The target was a putative auto-transporter adhesin head GIN domain-containing protein from Flavobacteriaceae.

Target sequence: MKKLGLVILLLSISNYSIAQYKDDIIETIKVGGVTEVYFTHEPSKEKIQKIVSGKPAPEIIINYKDGLLEIDTKGEAQKEVVKVYVSSLNLKDIIVDDAAQFHSVNIIKVKSLSITVNDYAAADIMVDIEDLNIKMDGGDLDVYGQSKNLFILKGNDHERGTLNISELESNKL

Starting minibinder sequence: MKHMSESEKIERKEKLREELRKLLEELNEARREYNFNRQELKVAGDDDKEKIKKKIEYYKNEKKKIKEKIAEVKREMMKV

Predicted complex (target, then binder):
Amino acid sequence: MKKLGLVILLLSISNYSIAQYKDDIIETIKVGGVTEVYFTHEPSKEKIQKIVSGKPAPEIIINYKDGLLEIDTKGEAQKEVVKVYVSSLNLKDIIVDDAAQFHSVNIIKVKSLSITVNDYAAADIMVDIEDLNIKMDGGDLDVYGQSKNLFILKGNDHERGTLNISELESNKL
Amino acid sequence: MKHMSESEKIERKEKLREELRKLLEELNEARREYNFNRQELKVAGDDDKEKIKKKIEYYKNEKKKIKEKIAEVKREMMKV
């Protein structure tokens, strides 16, 4: 093993880190803190890739159990950001809290999807699905694509949260 | 309707994904600045409030501009 390779690995840990959740099915992603998630609808990779910018880097907390992937950060809101890249063909639930952000980078093609956006969180997703369930108590949610059925449960304060479904075709009647 | 080979479709999808990722990064930064200034407004002294409100409005408009570009890219992605 080369000494130069060790130095490169240490730099990668400070600004770029990889957490491995091999062979796990990801059905629920819950995101909190100051995490930005970029989701791709494709087979799960053996590793979840993380990119942390700035110094000191925020402490990232990643937990997985029984199809639930939880991603959070420790501490207060900072100017530093944690970017996480996740893939799955089996996504069923998305929960975005605090100031976290969730983005799909391609079309999520599943039968049923639930998304919950709270606080100052945000999400932007593209879907081609049968059933979409939206729950909001704050936050900023944009949805694009197609859904046969749409159910929306939006919380109390319209001024704190925005829901944009103008680019979503659905049977809302 | 344009006739495209499978390799041309793959290249087009990858170009659109890259453009979308760049725009999403810009949107995320504008959202962070917007939320940061909203939190600062809650604890600001009276002398600072108007400057912070101007920043909030600026980043609100930046979010809107970037979302319009994102919508165009997403519409193109869904045609493929």
């Amino acid at each position: 093993m080369k000494k130069l390779g060790l130095v490169i690995l240490l730099l990668s840990i400070s600004n770029y880190s990889i957490a491995q959740y091999k062979d796990d099915i990801i059905e629920t992603i819950k995101v909190g803190g100051v995490t930005e998630v970029y989701f791709t609808h494709e087979p799960s990779k053996e590793k979840i890739q993380k990119i942390v910018s700035g110094k000191p880097a925020p402490e990232i907390i990643i937990n997985y159990k029984d199809g639930l992937l939880e991603i959070d950060t420790k501490g207060e809101a900072q100017k530093e950001v944690v970017k996480v890249y996740v893939s799955s063909l089996n996504l069923k639930d998305i929960i975005v809290d605090d100031a976290a952000q969730f983005h799909s980078v391609n079309i999520i093609k599943v039968k049923s999807l639930s998304i919950t956006v709270n606080d100052y969180a945000a999400a932007d997703i593209m879907v081609d699905i049968e059933d979409l369930n939206i729950k909001m108590d704050g936050g900023d949610l944009d949805v694009y694509g197609q859904s046969k059925n749409l159910f929306i449960l939006k919380g109390n304060d319209h001024e704190r949260g925005t829901l944009n479904i103008s680019e979503l075709e659905s049977n809302k009647l | 309707m344009k006739h495209m080979s499978e390799s041309e479709k793959i290249e087009r999808k990858e170009k659109l994904r890259e453009e979308l990722r760049k725009l999403l990064e810009e949107l995320n930064e504008a959202r962070r600045e917007y939320n940061f200034n909203r939190q600062e407004l809650k604890v600001a002294g009276d002398d600072d409030k108007e400057k912070i409100k101007k920043k909030i409005e600026y980043y609100k408009n930046e979010k809107k501009k970037i979302k319009e570009k994102i919508a165009e890219v997403k519409r193109e992605m869904m045609k493929v």

All structures and binding outcomes here are computed predictions, with no experimental measurements behind them.

## Design 1: Lys67→Leu

Taken alone, the Lys67→Leu variant was predicted to bind less tightly than the parent, the starting design. On the binder's second helix, Lys67 had formed salt bridges with target Asp140 and Asp142. Leucine offers no charge to these acidic strand residues, a likely reason for the decline, though the variant could not be reliably placed on the target.

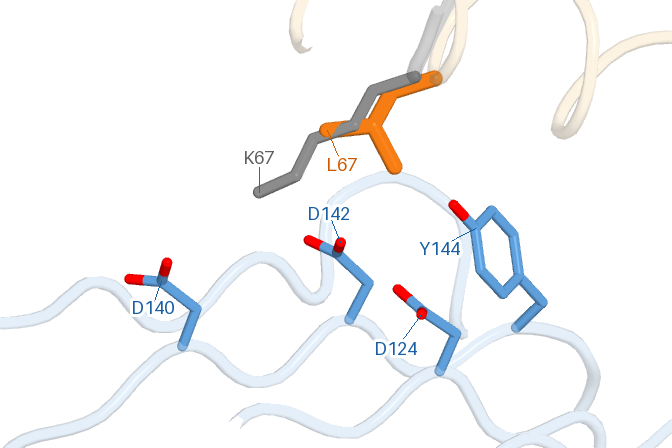
Lys67→Leu near Asp140 and Asp142, with the old side chain gray, the new one orange and target residues blue. Only one of the repeated predictions is pictured each time, with dashes for its possible hydrogen bonds; the text follows the consensus of the predictions, so the two can differ.

## Design 2: Lys42→Phe/Lys67→Asn

The Lys42→Phe/Lys67→Asn mutant was expected to bind less avidly than the parent. Its placement was uncertain. Lys42, on the first helix, had hydrogen-bonded to target Tyr120, which a phenylalanine side chain cannot do. Asparagine at 67 is polar but short and neutral, so it too gave up the charge facing the target's aspartates. Either mutation could have been responsible.

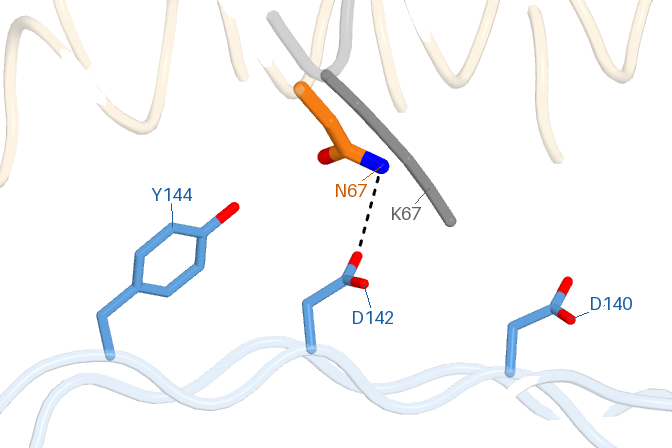
Lys67→Asn with target Asp140, Asp142 and Tyr144.

## Design 3: Leu24→Val/Arg31→Gly

Leu24→Val/Arg31→Gly weakened predicted binding. Leu24 had rested against target Tyr38, His103 and Asp124, while Arg31 lay along Gln101 and Ala122 and paired with Asp124 and Asp140. No dependable model of the complex emerged. Both replacements shorten the side chain and suit a helix less well, so lost packing and a less stable first helix were both plausible.

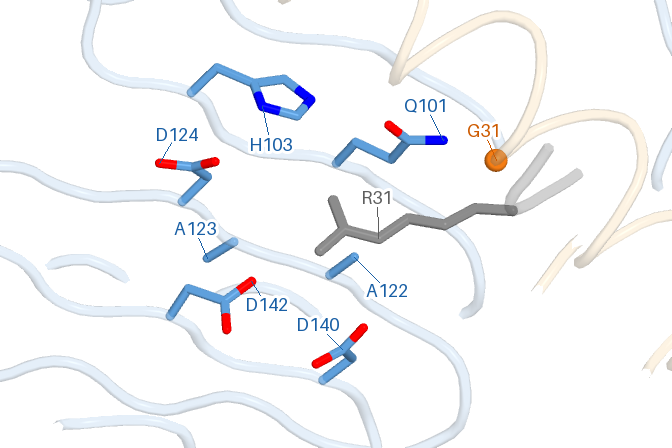
Arg31→Gly with target Gln101, Ala122, Asp124 and Asp140.

## Design 4: Leu20→Arg/Arg32→Pro

With Leu20→Arg/Arg32→Pro, the binder was predicted to engage the target far less readily. Leu20 had made a hydrophobic contact with target Val105, and Arg32 had paired with Glu36 and touched Val81. The new binding geometry was unresolved. Arginine brought charge to a nonpolar contact and proline probably disrupted the helix, but their effects could not be separated.

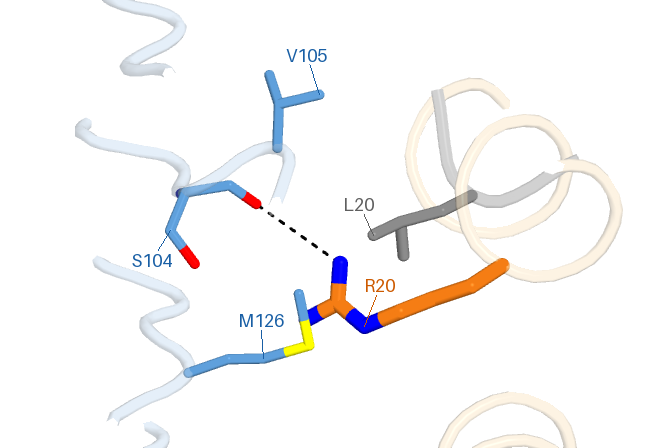
Leu20→Arg with target Ser104, Val105 and Met126.

## Design 5: Asn28→Thr/Asn35→Gly

The Asn28→Thr/Asn35→Gly variant's computed affinity was lower than the parent's. Asn28 had hydrogen-bonded to target Glu36, Tyr38 and His103, and Asn35 to the backbone of Tyr120. The variant settled into no clear position. Glycine removed the side chain that reached the Tyr120 loop, and both glycine and β-branched threonine may have loosened the helix.

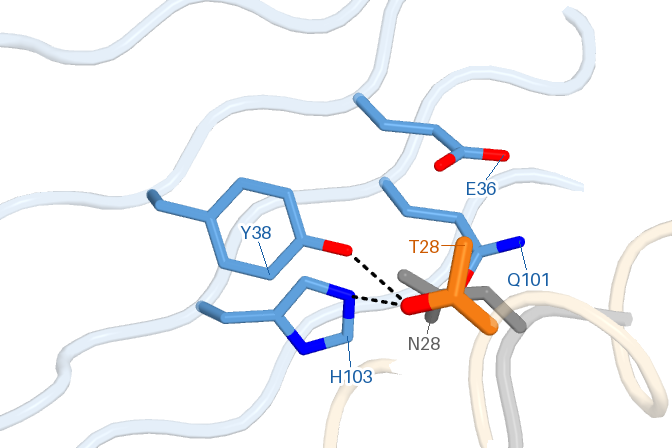
Asn28→Thr with target Glu36, Tyr38, Gln101 and His103.

## Design 6: Asn28→Ala/Gln39→Ile

The Asn28→Ala/Gln39→Ile mutations greatly boosted predicted affinity. Ala28 gave up the asparagine's hydrogen bonds but still sat against target Glu36, and its backbone now hydrogen-bonded to Gln101. Ile39, like the glutamine before it, only grazed Tyr120. Elsewhere, binder Glu25 gained a hydrogen bond to target Tyr85, and binder Lys74 replaced Arg31 as the salt-bridge partner of Asp124.

A small, helix-favoring residue at 28 may have let the helix settle better against the target's strands, although neither mutation was tried alone. This design became the parent.

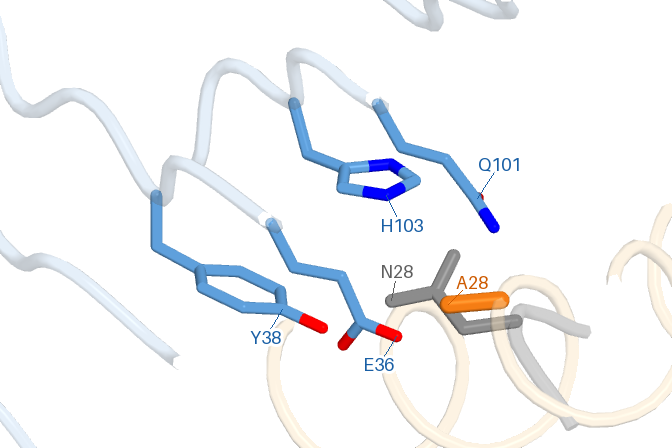
Asn28→Ala with target Glu36, Tyr38, Gln101 and His103.

## Design 7: Met78→Ala

On its own, the Met78→Ala variant was predicted to bind about as tightly as the parent. Near the end of the second helix, Met78 had only brushed target Ile107 in this parent, and alanine made no lasting contact. There was apparently little to lose, and the mutation was not kept.

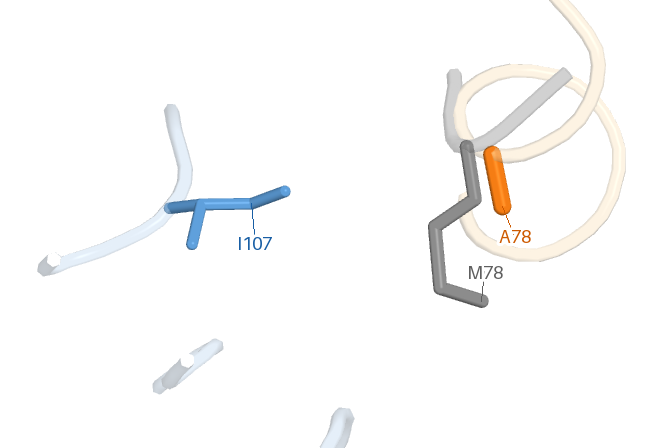
Met78→Ala beside target Ile107.

## Design 8: Leu24→Ile

The Leu24→Ile mutant was expected to bind far less avidly than the parent. Leucine had fitted against target His103, Val105 and Asp124, whereas isoleucine kept only His103 of these and picked up Tyr38. Binder Arg17 also lost its contacts with target Glu42 and Val105, and Glu25 its bond to Tyr85, though Arg31 regained Asp124.

Since the two side chains are isomers, shape was the likely cause. Branching next to the backbone, shared by the earlier valine, may have shifted how the helix lay on the target.

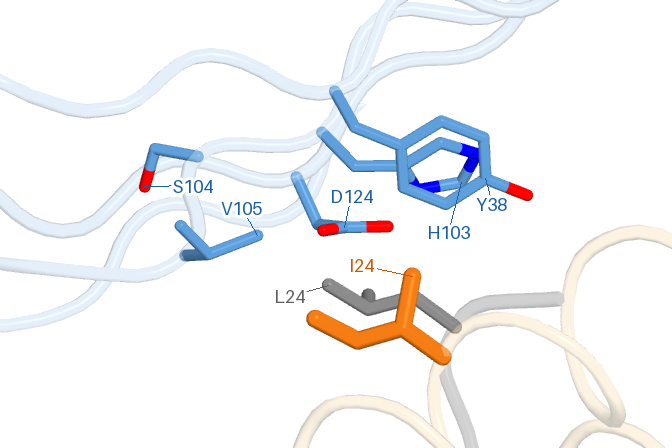
Leu24→Ile with target Tyr38, His103, Val105 and Asp124.

## Design 9: Phe36→Tyr

Phe36→Tyr left predicted binding essentially unchanged. Either ring at this first-helix position leaned on target Gln78, and the added hydroxyl found no hydrogen-bond partner on the target. The contact seemed to depend on the ring they share, and the parent kept phenylalanine.

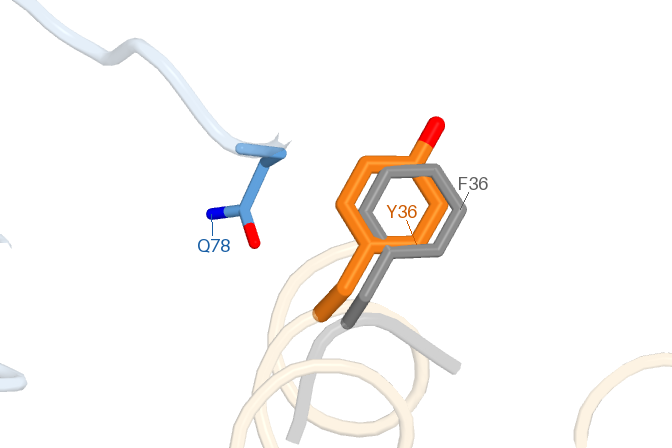
Phe36→Tyr beside target Gln78.

## Design 10: Ile70→Val

Carrying Ile70→Val, the binder was predicted to engage the target about as before. Ile70, on the second helix, had lightly touched target Asp124 and Tyr144, and the shorter valine held no steady contact. Asp124 switched its salt bridge from binder Lys74 back to Arg31. Neither change appeared to matter much, and the parent stayed.

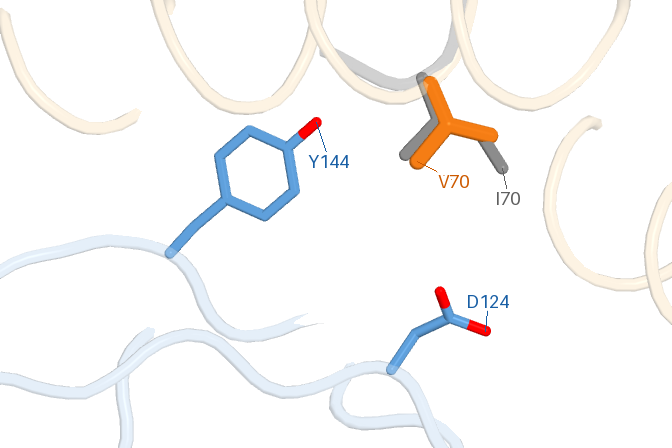
Ile70→Val with target Asp124 and Tyr144.

## Design 11: Leu27→Ala/Arg31→Met

The Leu27→Ala/Arg31→Met variant's computed affinity was about the same as the parent's. Ala27 lost only a glancing contact with target Asp124. Met31 gave up arginine's hydrogen bond to Gln101 and salt bridges to Asp140 and Asp142, yet packed against Gln101, Ala122 and Asp140. Binder Lys67 also stopped packing against Asp142.

Together with the earlier glycine variant, this suggested that a long side chain at 31 mattered more than its charge, though both had been paired with other mutations. The parent was retained.

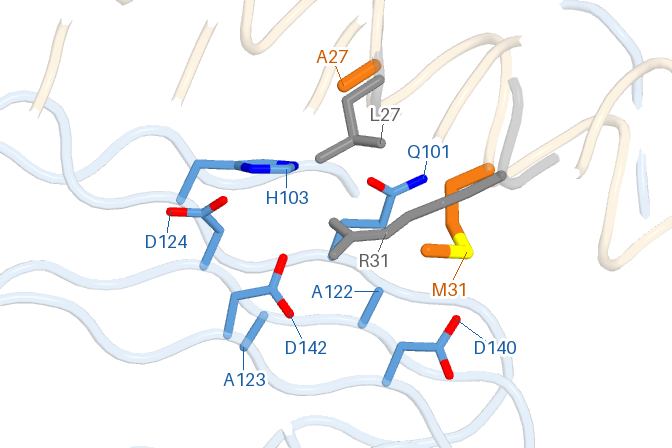
Leu27→Ala/Arg31→Met with target Gln101, Ala122, Asp124, Asp140 and Asp142.

## Design 12: Ala28→Tyr/Arg38→Tyr

The Ala28→Tyr/Arg38→Tyr mutations severely compromised predicted affinity. Tyr28 pressed against target Glu36, Val81 and Gln101, but lacked alanine's backbone hydrogen bond. At binder position 38, contact moved from target Tyr120 to Arg160. Binder Arg17 lost Glu42 and Val105, and Glu25 lost target Tyr38, while Arg31 regained Asp124.

A bulky ring at 28 may have wedged the first helix out of place, though the mutation at 38 could also have contributed.

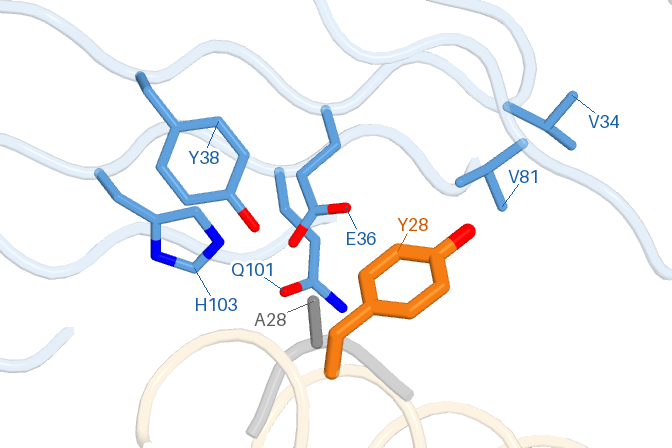
Ala28→Tyr with target Glu36, Val81 and Gln101.

## Design 13: Lys74→Ala

By itself, the Lys74→Ala variant was predicted to bind more tightly than the parent. Alanine lost lysine's salt bridge to target Asp124 but still nestled against Met126 and Tyr144. Binder Arg31 took over Asp124, and Ile70 and Ala71 gained packing against target Tyr144 and Glu167, respectively, while Ala28 lost Glu36.

A small nonpolar residue probably let the second helix fit this largely hydrophobic patch more snugly. The Arg31 salt bridge was an unlikely explanation alone, having also returned in designs that did not improve. This design became the parent.

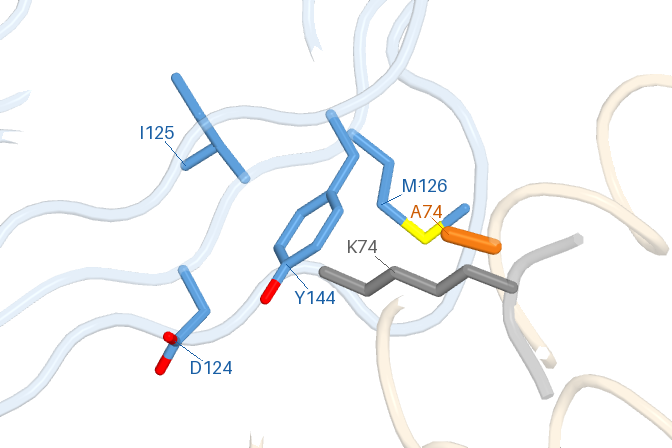
Lys74→Ala with target Asp124, Met126 and Tyr144.

## Design 14: Ser7→Glu/Met78→Ala

The Ser7→Glu/Met78→Ala mutant was expected to bind much as the parent did. Neither residue at position 7 made sustained contact with the target. Met78 had now been lying against target Ile107, Met126 and Gly145, and alanine kept only a faint touch on Ile107. Even this fuller packing at the helix end seemed dispensable, and neither mutation was carried forward.

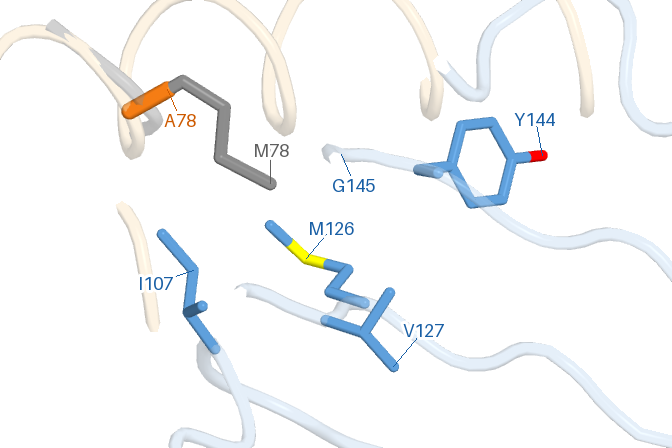
Met78→Ala with target Ile107, Met126 and Gly145.

## Design 15: Arg21→Trp

Arg21→Trp made little difference to predicted binding. On the first helix, arginine had just skimmed target Tyr85 and Val105. Tryptophan packed against both and against Tyr38, and binder Phe36 gained a contact with target Lys79. The contacts did not explain why the added packing brought no benefit. The parent kept arginine.

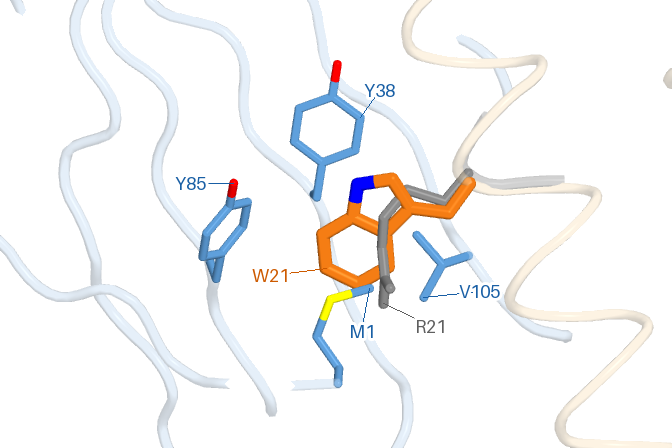
Arg21→Trp with target Tyr38, Tyr85 and Val105.

## Design 16: Leu24→Phe

With Leu24→Phe, the binder was predicted to engage the target about as readily as before. Phenylalanine preserved leucine's contacts with target His103, Val105 and Asp124, while binder Arg21 gained target Tyr38 and Met77 gained Ile107. Like leucine, phenylalanine branches farther from the backbone than isoleucine or valine, supporting the inference that this site accepted bulk but not β-branching. The parent kept leucine.

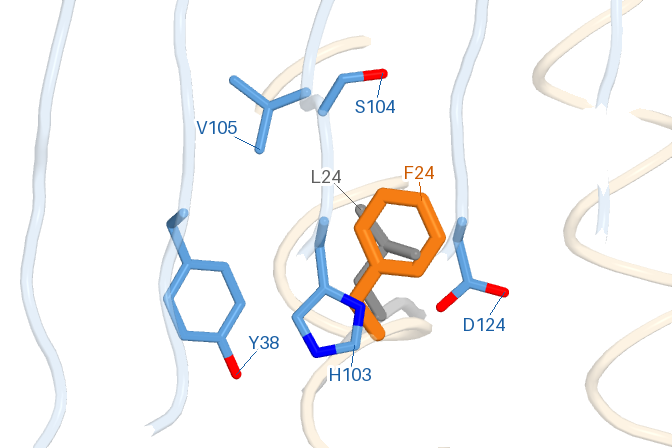
Leu24→Phe with target His103, Val105 and Asp124.

## The final design

The best overall was design 13, carrying Asn28→Ala/Gln39→Ile/Lys74→Ala. It was predicted to bind far better than the starting design, with a confidently modelled interface.

Final sequence: MKHMSESEKIERKEKLREELRKLLEELAEARREYNFNRIELKVAGDDDKEKIKKKIEYYKNEKKKIKEKIAEVAREMMKV

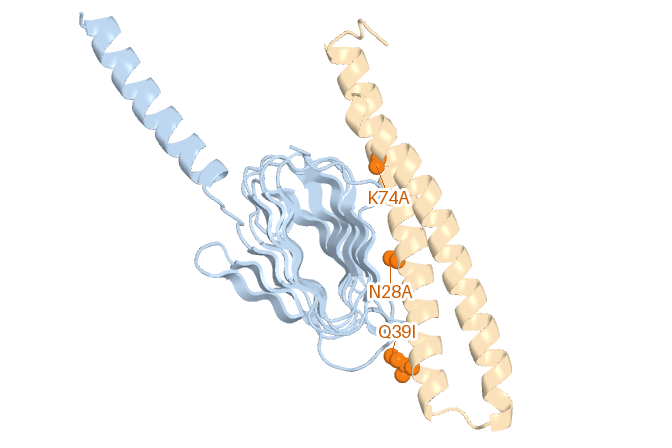
The final complex, with the target pale blue, the binder pale orange and the side chains that differ from the start as orange spheres.

## What the predictions favored

On the binder's first helix, the predictions favored leucine or phenylalanine at 24, against target His103, Val105 and Asp124, with Leu20 also covering Val105. Position 31 took a long side chain, arginine or methionine, along target Gln101 and Ala122. The best design had a small alanine at 28 beside target Gln101 and isoleucine at 39 against Tyr120, a pair whose benefit was only seen jointly. It also kept binder Arg17 and Arg32 paired with target Glu42 and Glu36, and Asn35 and Lys42 hydrogen-bonded to Tyr120, though none of these was tested alone.

On the second helix, the predictions favored a positive charge at 67, facing target Asp140 and Asp142, and alanine at 74, against Met126 and Tyr144. Trimming position 78 cost little, and enlarging position 21 on the first helix gained little.

The clearest things to avoid were β-branching at 24 and a neutral residue at 67. Designs with a bulky ring at 28, or with glycine or proline in the binding stretch of the first helix, also fared worse, always alongside another mutation. Overall, the predictions favored a close fit of both helices over extra contacts, since both improvements gave up a polar side-chain interaction.